Reviewing a three-helix minibinder against programmed cell death protein 5

The binder covered a helical surface of the target where small and polar side chains were interspersed with a few greasy ones, leaving shallow ground rather than one deep pocket. Two of the binder's three helices, the first and the third, did the covering. The target was programmed cell death protein 5 from Rhabditomorpha, a member of a family linked to programmed cell death, and the chain used may be only one domain of it. Every structure and every effect on binding described here came from a computer model's judgement of predicted interfaces, and nothing was measured in a laboratory.

Target sequence: MNAAQGNPNPQEAQEQARKQAENQENAKNSMLSQILDQQALHRLSNLAAAKPEKAQMVEAALINMARRGQLAGKMSDEGLKQLMERVSQQTQKTTTVKFDRRRNNLDSDDEDDL

Starting binder sequence: MTFRELIAAMSEVMDRVLREGPDVDLDEAERVFDSLKDELLDVVAREGDPELARQARTFLNRQRKIFAELRAKQAQ

In silico complex, binder last:
Amino acid sequence: MNAAQGNPNPQEAQEQARKQAENQENAKNSMLSQILDQQALHRLSNLAAAKPEKAQMVEAALINMARRGQLAGKMSDEGLKQLMERVSQQTQKTTTVKFDRRRNNLDSDDEDDL
Amino acid sequence: MTFRELIAAMSEVMDRVLREGPDVDLDEAERVFDSLKDELLDVVAREGDPELARQARTFLNRQRKIFAELRAKQAQ
Repeated sequence: MNAAQGNPNPQEAQEQARKQAENQENAKNSMLSQILDQQALHRLSNLAAAKPEKAQMVEAALINMARRGQLAGKMSDEGLKQLMERVSQQTQKTTTVKFDRRRNNLDSDDEDDL
Repeated sequence: MTFRELIAAMSEVMDRVLREGPDVDLDEAERVFDSLKDELLDVVAREGDPELARQARTFLNRQRKIFAELRAKQAQ
């Protein structure tokens, strides 16, 4: 009969936490690869590298849609582009894009006053 | 090359791979990708920024899954 000594040593606890976080990340990546076709997954990878905050919102939206059964099959690249656009409109930061869009009204019809 | 420039170059390699489809030379494409990956990891080590390291790991993991799936398709 022996009293249990302190089980968690700091190295072991730290390694367990890292392994748990890695497992969660791998599961997320596996789910996204099942949800998205290859071109869509590649597009999401590019977004994650350029704008990680927006990518996290898109990924959360995708996972939520899959949990609710709203995805009958793999989402196409076009479907992902539309989702990304919607998220971008919802995540406007403190910018004056509206005012810049007015000043930047150079997309004239078929003729510029050059 | 900067971190963003290396990511862009690696993304361009994958863009060509996906465009060429099942007949692409995956061995050549992965050699080019691995060369850029080595430079990317060099930049990450020099910067010492754990956020860049995390972003690189996520990006590389997803690219590896795409390569693995493409290789599985070429095997049959």

In the starting model, helix 1 of the binder set Ile7 against target Ala49, and Met14 and Leu18 against target His42, with Leu18 also reaching target Gln39. Binder Ser11 and Asp15 hydrogen-bonded to His42, and Ser11 also bonded to target Asn46. On helix 3, binder Phe59 lay on target Ser45, Ile66 on target Leu41 and His42, and Leu70 on target Gln38. Around them, binder Arg62, Lys65 and Glu69 made polar contacts with the target. This design was the first incumbent, and each round was compared with the incumbent of the moment.

For the binder in complex with the target, the p.Leu70Gln variant was predicted to be an affinity-reducing change, so the incumbent stayed. Position 70 sits near the end of helix 3, where the binder's leucine had rested against target Gln38. The model gave no reliable placement for the glutamine, so no replacement contact could be read. A likely reason is that a polar side chain gave up the nonpolar cover leucine had supplied.

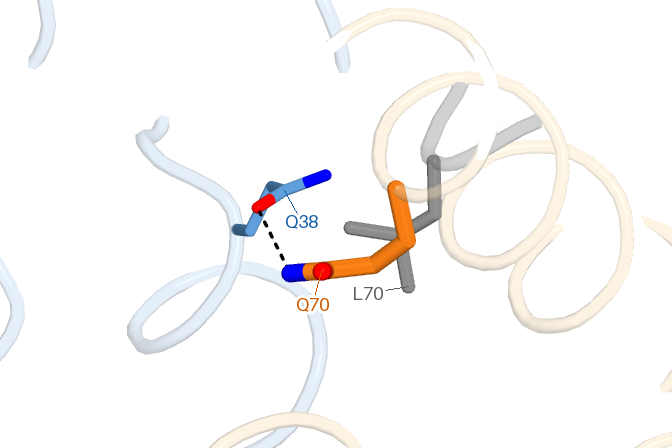
Close-up of p.Leu70Gln near target Gln38, with the old side chain in gray, the new one in orange and the target in blue. Throughout, dashed lines are the polar contacts of just the one model drawn; the description keeps to bonds found in a majority of the models.

So here's the deal with the p.Leu18Ile variant: it was predicted to bind the target far worse, and it was not carried forward. Leu18, on helix 1 of the binder, had lain against target Gln39 and His42. Isoleucine is just as greasy and about the same size, but it branches closer to the backbone, and the model could not place it with confidence. The spot probably depended on side-chain shape as well as on hydrophobicity.

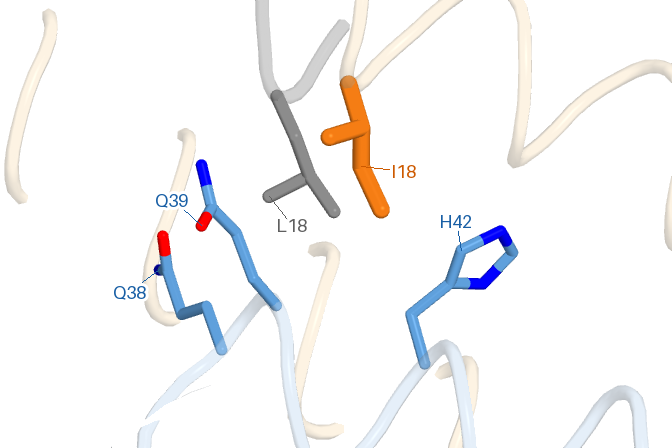
Close-up of p.Leu18Ile, with target residues Gln38, Gln39 and His42 drawn.

Tried p.Ser11Tyr; binding to the target dropped sharply, per the model, and the incumbent stood. Ser11 is in the middle of binder helix 1. Its backbone had hydrogen-bonded to target His42, and the residue had also bonded to target Asn46. No trustworthy position emerged for the tyrosine. Its much larger ring was probably too bulky for a place that a small serine had filled.

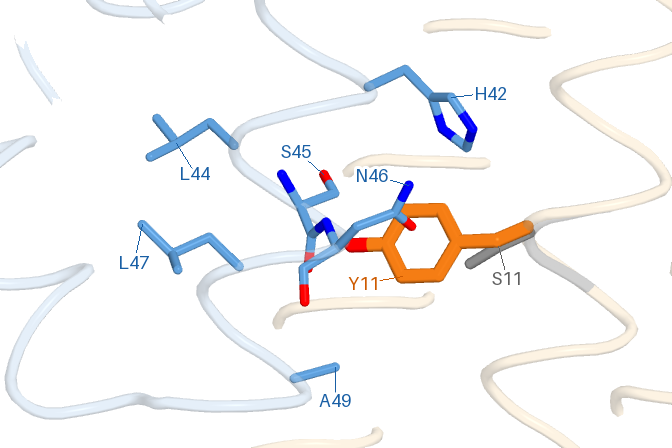
Close-up of p.Ser11Tyr, laid onto the earlier design's pose, near target residues His42, Ser45, Asn46 and Ala49.

For the binder in complex with the target, the p.Asp15Tyr variant was predicted to be a strongly affinity-reducing change, and it was set aside. Asp15, one turn along helix 1 from Ser11, had hydrogen-bonded to target His42. Tyrosine can also form hydrogen bonds, but it is larger and lacks the negative charge, and the model did not settle on a pose for it. Losing a compact acid beside a histidine is the plausible cause.

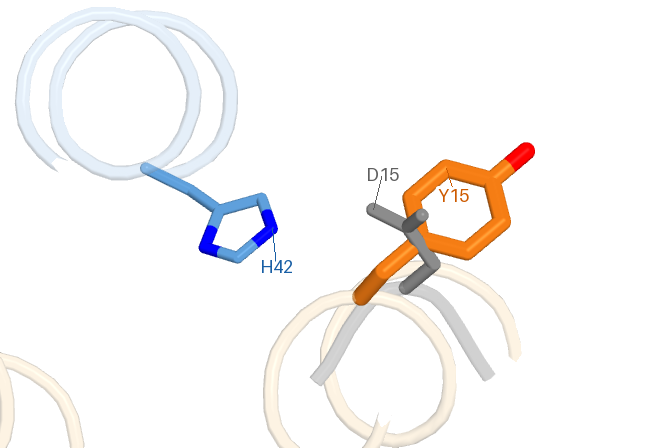
Close-up of p.Asp15Tyr, with target His42 drawn.

So here's the deal with the p.Gln63Glu variant: it was predicted to bind the target better, and it became the incumbent. On helix 3, the binder's Gln63 had made only marginal contact with target His42 and Ser45. Glu63 hydrogen-bonded to both and lay against His42, while binder Ile66 also came to rest on target Gln38. The negative charge probably suited the histidine, which can carry a positive one.

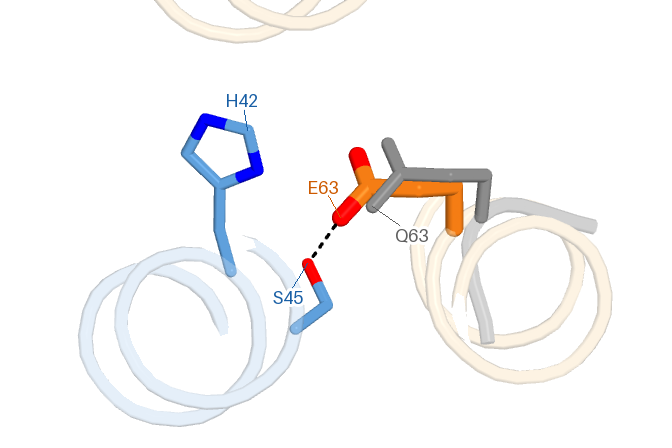
Close-up of p.Gln63Glu, with target residues His42 and Ser45 drawn.

Tried p.Phe59Trp; binding to the target fell by a wide margin, per the model, and the incumbent was kept. Phe59 faces the target from helix 3 of the binder, and the tryptophan still sat on target Ser45 as the phenylalanine had. The losses were nearby: binder Thr58 gave up its hydrogen bond to target Glu25, Arg62 its contact with Ser45, and Glu63 its packing on His42. The larger ring system may have pushed its neighbors out of place.

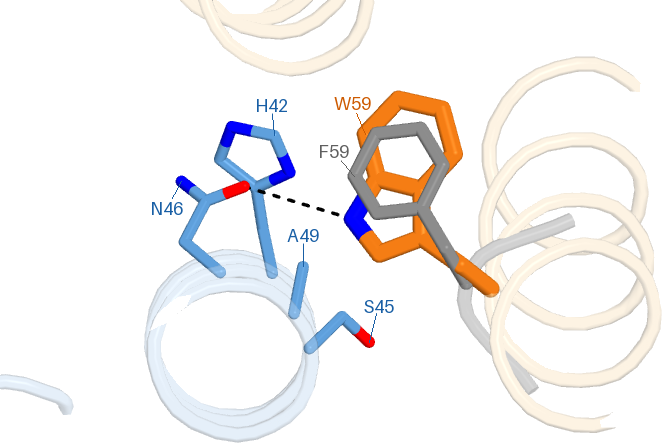
Close-up of p.Phe59Trp, with target residues His42, Ser45, Asn46 and Ala49 drawn.

For the binder in complex with the target, the p.Phe59Ile variant was predicted to be an affinity-reducing change, and the incumbent remained. At this same helix 3 position, isoleucine moved from target Ser45 to target Ala49. Binder Ser11, Lys65 and Glu69 picked up contacts, but Ile7 left Ala49, and Glu63 lost both its packing on His42 and its hydrogen bond to Ser45. The smaller, non-aromatic side chain probably covered less of the surface than phenylalanine had.

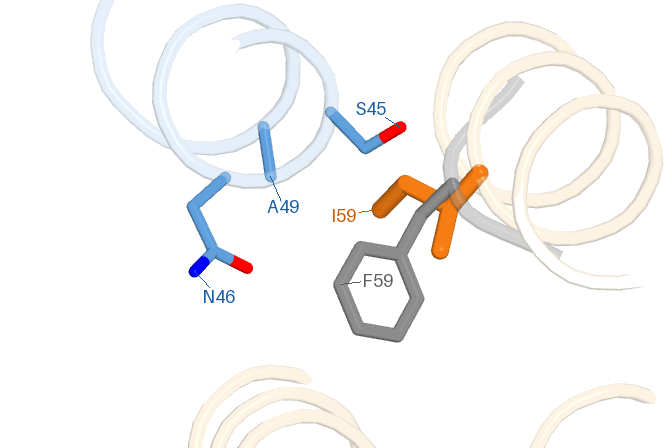
Close-up of p.Phe59Ile, with target residues Ser45, Asn46 and Ala49 drawn.

So here's the deal with the p.Ile7Leu variant: it was predicted to bind the target worse, and it was not kept. Ile7 sits near the start of binder helix 1, against target Ala49, and the leucine touched that same alanine. The only other recorded difference was distant, with binder Ile66 no longer reaching target Gln38. These contacts do not really explain the result.

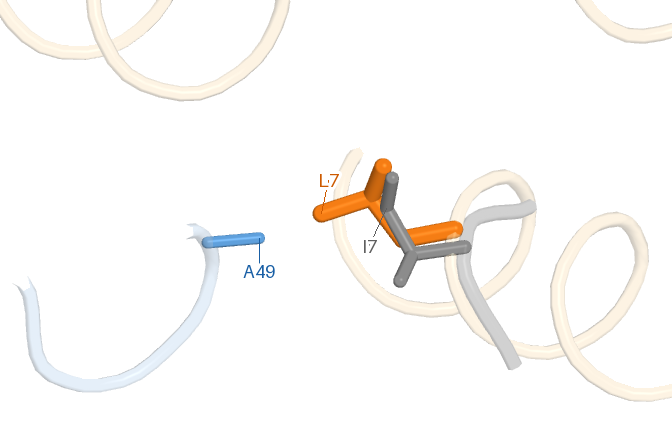
Close-up of p.Ile7Leu, with target Ala49 drawn.

Tried p.Leu18His; binding to the target dropped steeply, per the model, and the incumbent held. By this point binder Leu18 was lying across target Gln38, Gln39 and His42. Histidine found no dependable position there. A polar ring was probably a poor stand-in for a flexible, nonpolar side chain, and isoleucine had already failed to replace it in the model.

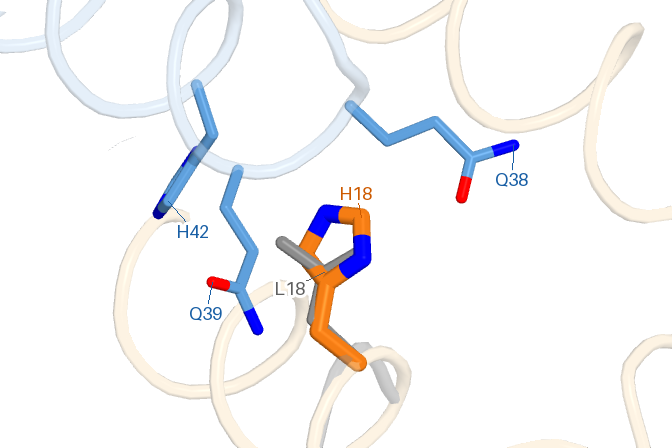
Close-up of p.Leu18His, laid onto the earlier design's pose, with target residues Gln38, Gln39 and His42 drawn.

For the binder in complex with the target, the p.Leu36His variant was predicted to be an affinity-enhancing change, and it became the incumbent. Position 36 is on helix 2 of the binder, and neither the leucine nor the histidine made a steady contact with the target. The one recorded gain was elsewhere, an added hydrogen bond from binder Ser11 to target His42. How a change on helix 2 would bring that about is not clear from the contacts.

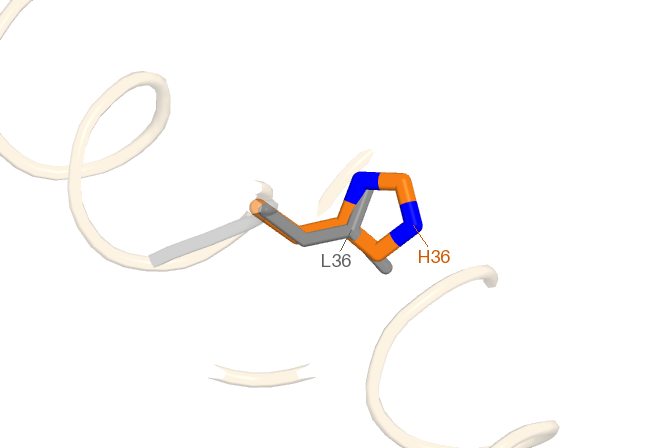
Close-up of p.Leu36His on helix 2 of the binder, where no target residue is near enough to be drawn.

So here's the deal with the p.Glu63Gln variant, which restored the starting residue at that position: it was predicted to bind the target worse, and Glu63 stayed. The glutamine kept a hydrogen bond to target His42 but lost the one to Ser45 and the packing on His42. Binder Ser11 also lost a hydrogen bond to His42, and Arg62 its contact with Ser45. As the two side chains are close in size, the missing negative charge is the likeliest cause.

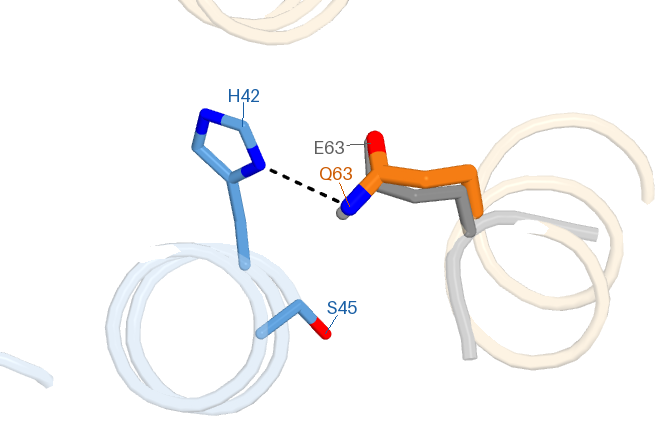
Close-up of p.Glu63Gln, with target residues His42 and Ser45 drawn.

Tried p.Glu63Gly together with p.Leu70Phe; binding to the target plunged, per the model, and neither mutation was carried forward. Both positions are on helix 3. Glu63 had served target His42 and Ser45, and Leu70 had covered target Gln38, but neither replacement was placed with any certainty. Glycine has no side chain to make Glu63's contacts, which probably contributed, though the round cannot divide the loss between the two.

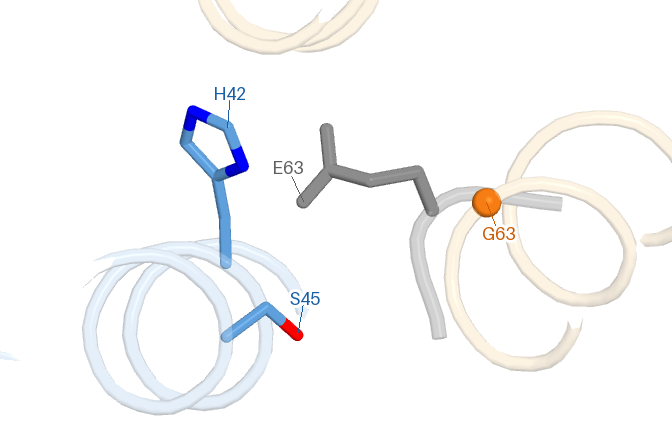
Close-up of p.Glu63Gly, with target residues His42 and Ser45 drawn.

For the binder in complex with the target, the p.Arg62Leu variant was predicted to be an affinity-enhancing change, and it became the incumbent. Arg62, on helix 3, had bonded to target Asn29 and paired with target Glu59, but it also sat close to the like charge of target Lys28. Leu62 gave up those polar links and lay against target Asn29, Leu41, Leu44 and Ser45. Nearby, binder Gln55 and Thr58 gained contacts around target Ala48, Ala49 and Pro52. A nonpolar side chain probably suited the two target leucines better.

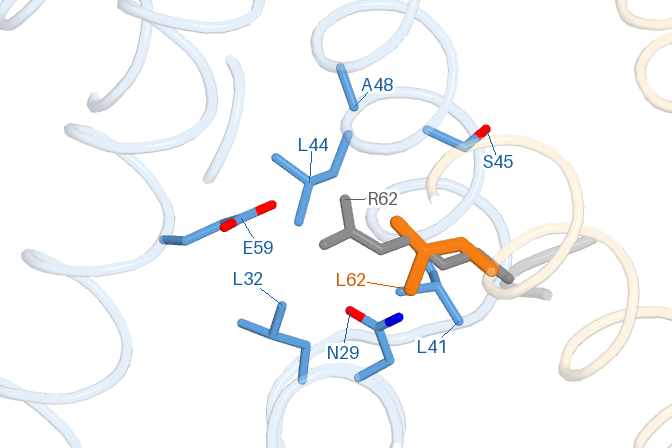
Close-up of p.Arg62Leu, with target residues including Asn29, Leu41, Leu44 and Ser45 drawn.

So here's the deal with the variant that paired p.Ser11Asn with p.Phe59Leu: it was predicted to bind the target far worse, and the incumbent was unchanged. Ser11 had been hydrogen-bonding to target His42 and Asn46 from helix 1, and Phe59 had been covering target Ser45, Asn46 and Ala49 from helix 3. Neither new side chain had a pose worth trusting. Losing the aromatic ring may have hurt, as isoleucine at 59 had also done worse, but the share due to asparagine is unknown.

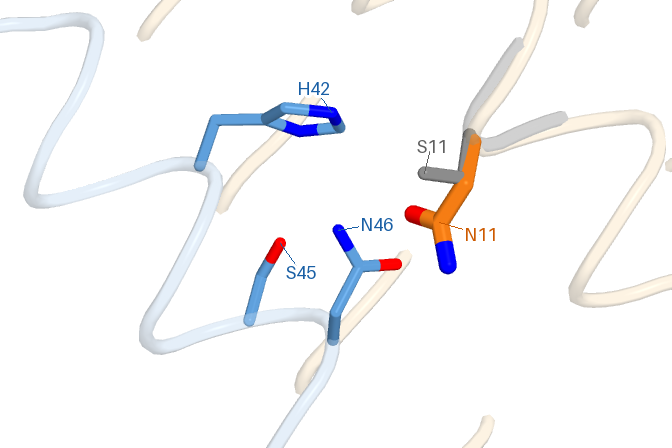
Close-up of p.Ser11Asn, laid onto the earlier design's pose, with target residues His42, Ser45 and Asn46 drawn.

Tried p.Gln55Arg together with p.Glu69Gln; binding to the target rose, per the model, and both mutations entered the incumbent. Both lie on helix 3. Arg55 kept the hydrogen bond to the backbone of target Ala49 and the contact with Pro52, and added packing on Ala49. Gln69 kept its bond to target Gln38 and gained one to the backbone of Ser33, while the salt bridge from Glu69 to target Lys74 was lost. Arginine's longer side chain may have helped at 55, but the pair was never separated.

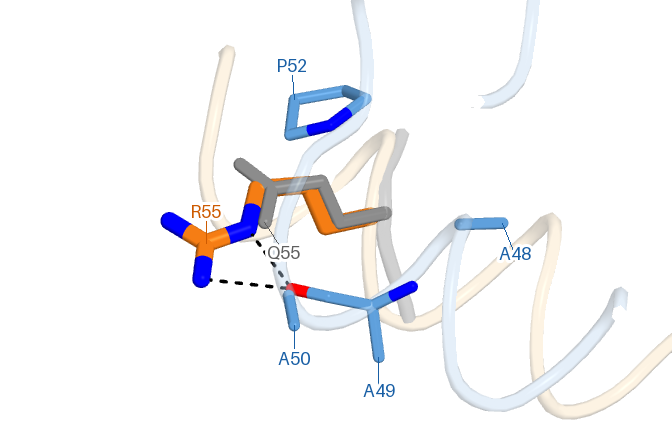
Close-up of p.Gln55Arg, with target residues Ala48, Ala49, Ala50 and Pro52 drawn.

For the binder in complex with the target, the variant combining p.Ile7Lys and p.Ile66Val was predicted to be a strongly affinity-reducing change, and neither mutation was kept. Lys7, on helix 1, still touched target Ala49. Val66, on helix 3, held on to target Leu41 and His42 but no longer reached Gln38. Binder Gln69 and Glu63 gained contacts, while Ser11 lost its backbone bond to His42 and Phe59 its contact with Asn46. Valine's smaller size may explain the lost reach to Gln38, but the overall drop cannot be assigned to either mutation.

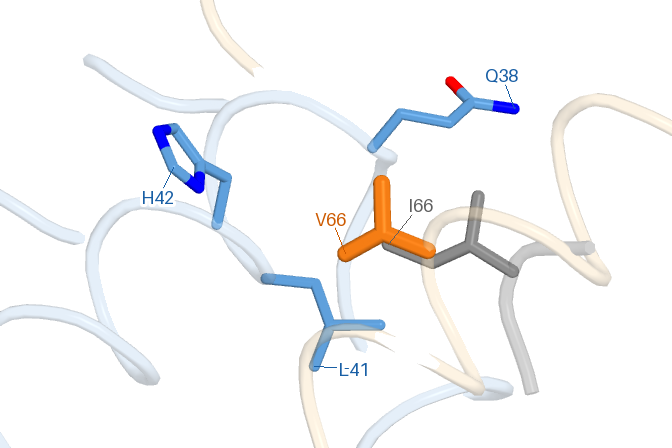
Close-up of p.Ile66Val, with target residues Gln38, Leu41 and His42 drawn.

That left the incumbent from the Gln55Arg and Glu69Gln round as the overall best. It carried p.Leu36His, p.Gln55Arg, p.Arg62Leu, p.Gln63Glu and p.Glu69Gln, and its predicted binding was far better than that of the starting design.

Final binder sequence: MTFRELIAAMSEVMDRVLREGPDVDLDEAERVFDSHKDELLDVVAREGDPELARRARTFLNLERKIFAQLRAKQAQ

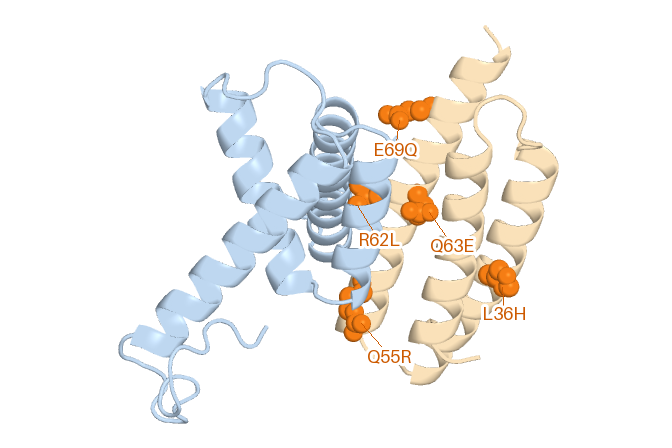
The whole final complex, with the target in pale blue, the binder in pale orange and the side chains that differ from the start as orange spheres.

What this target wants, as far as the predictions go, is a binder that surrounds His42 and covers the shallow ground beside it. On helix 1, they favor leucine at 18, where both isoleucine and histidine cost a great deal, a compact acid at 15, and a small serine at 11, where tyrosine fared badly and asparagine was seen only alongside another mutation. Isoleucine at 7 was preferred to leucine, for reasons the contacts leave open.

On helix 3, the predictions favor phenylalanine at 59, since tryptophan and isoleucine each did worse alone. They favor glutamate at 63, beside His42 and Ser45, a preference seen both when it was introduced and when it was reversed. A nonpolar leucine suits 62, near target Leu41 and Leu44, and leucine at 70 beats glutamine over Gln38. Arginine at 55 with glutamine at 69 is favored only as a pair, isoleucine at 66 is supported only by a combined round, and the benefit of histidine at 36 remains unexplained. The things to avoid are large aromatics at 11 and 15, polar replacements at 18 and 70, and any trade of the phenylalanine at 59.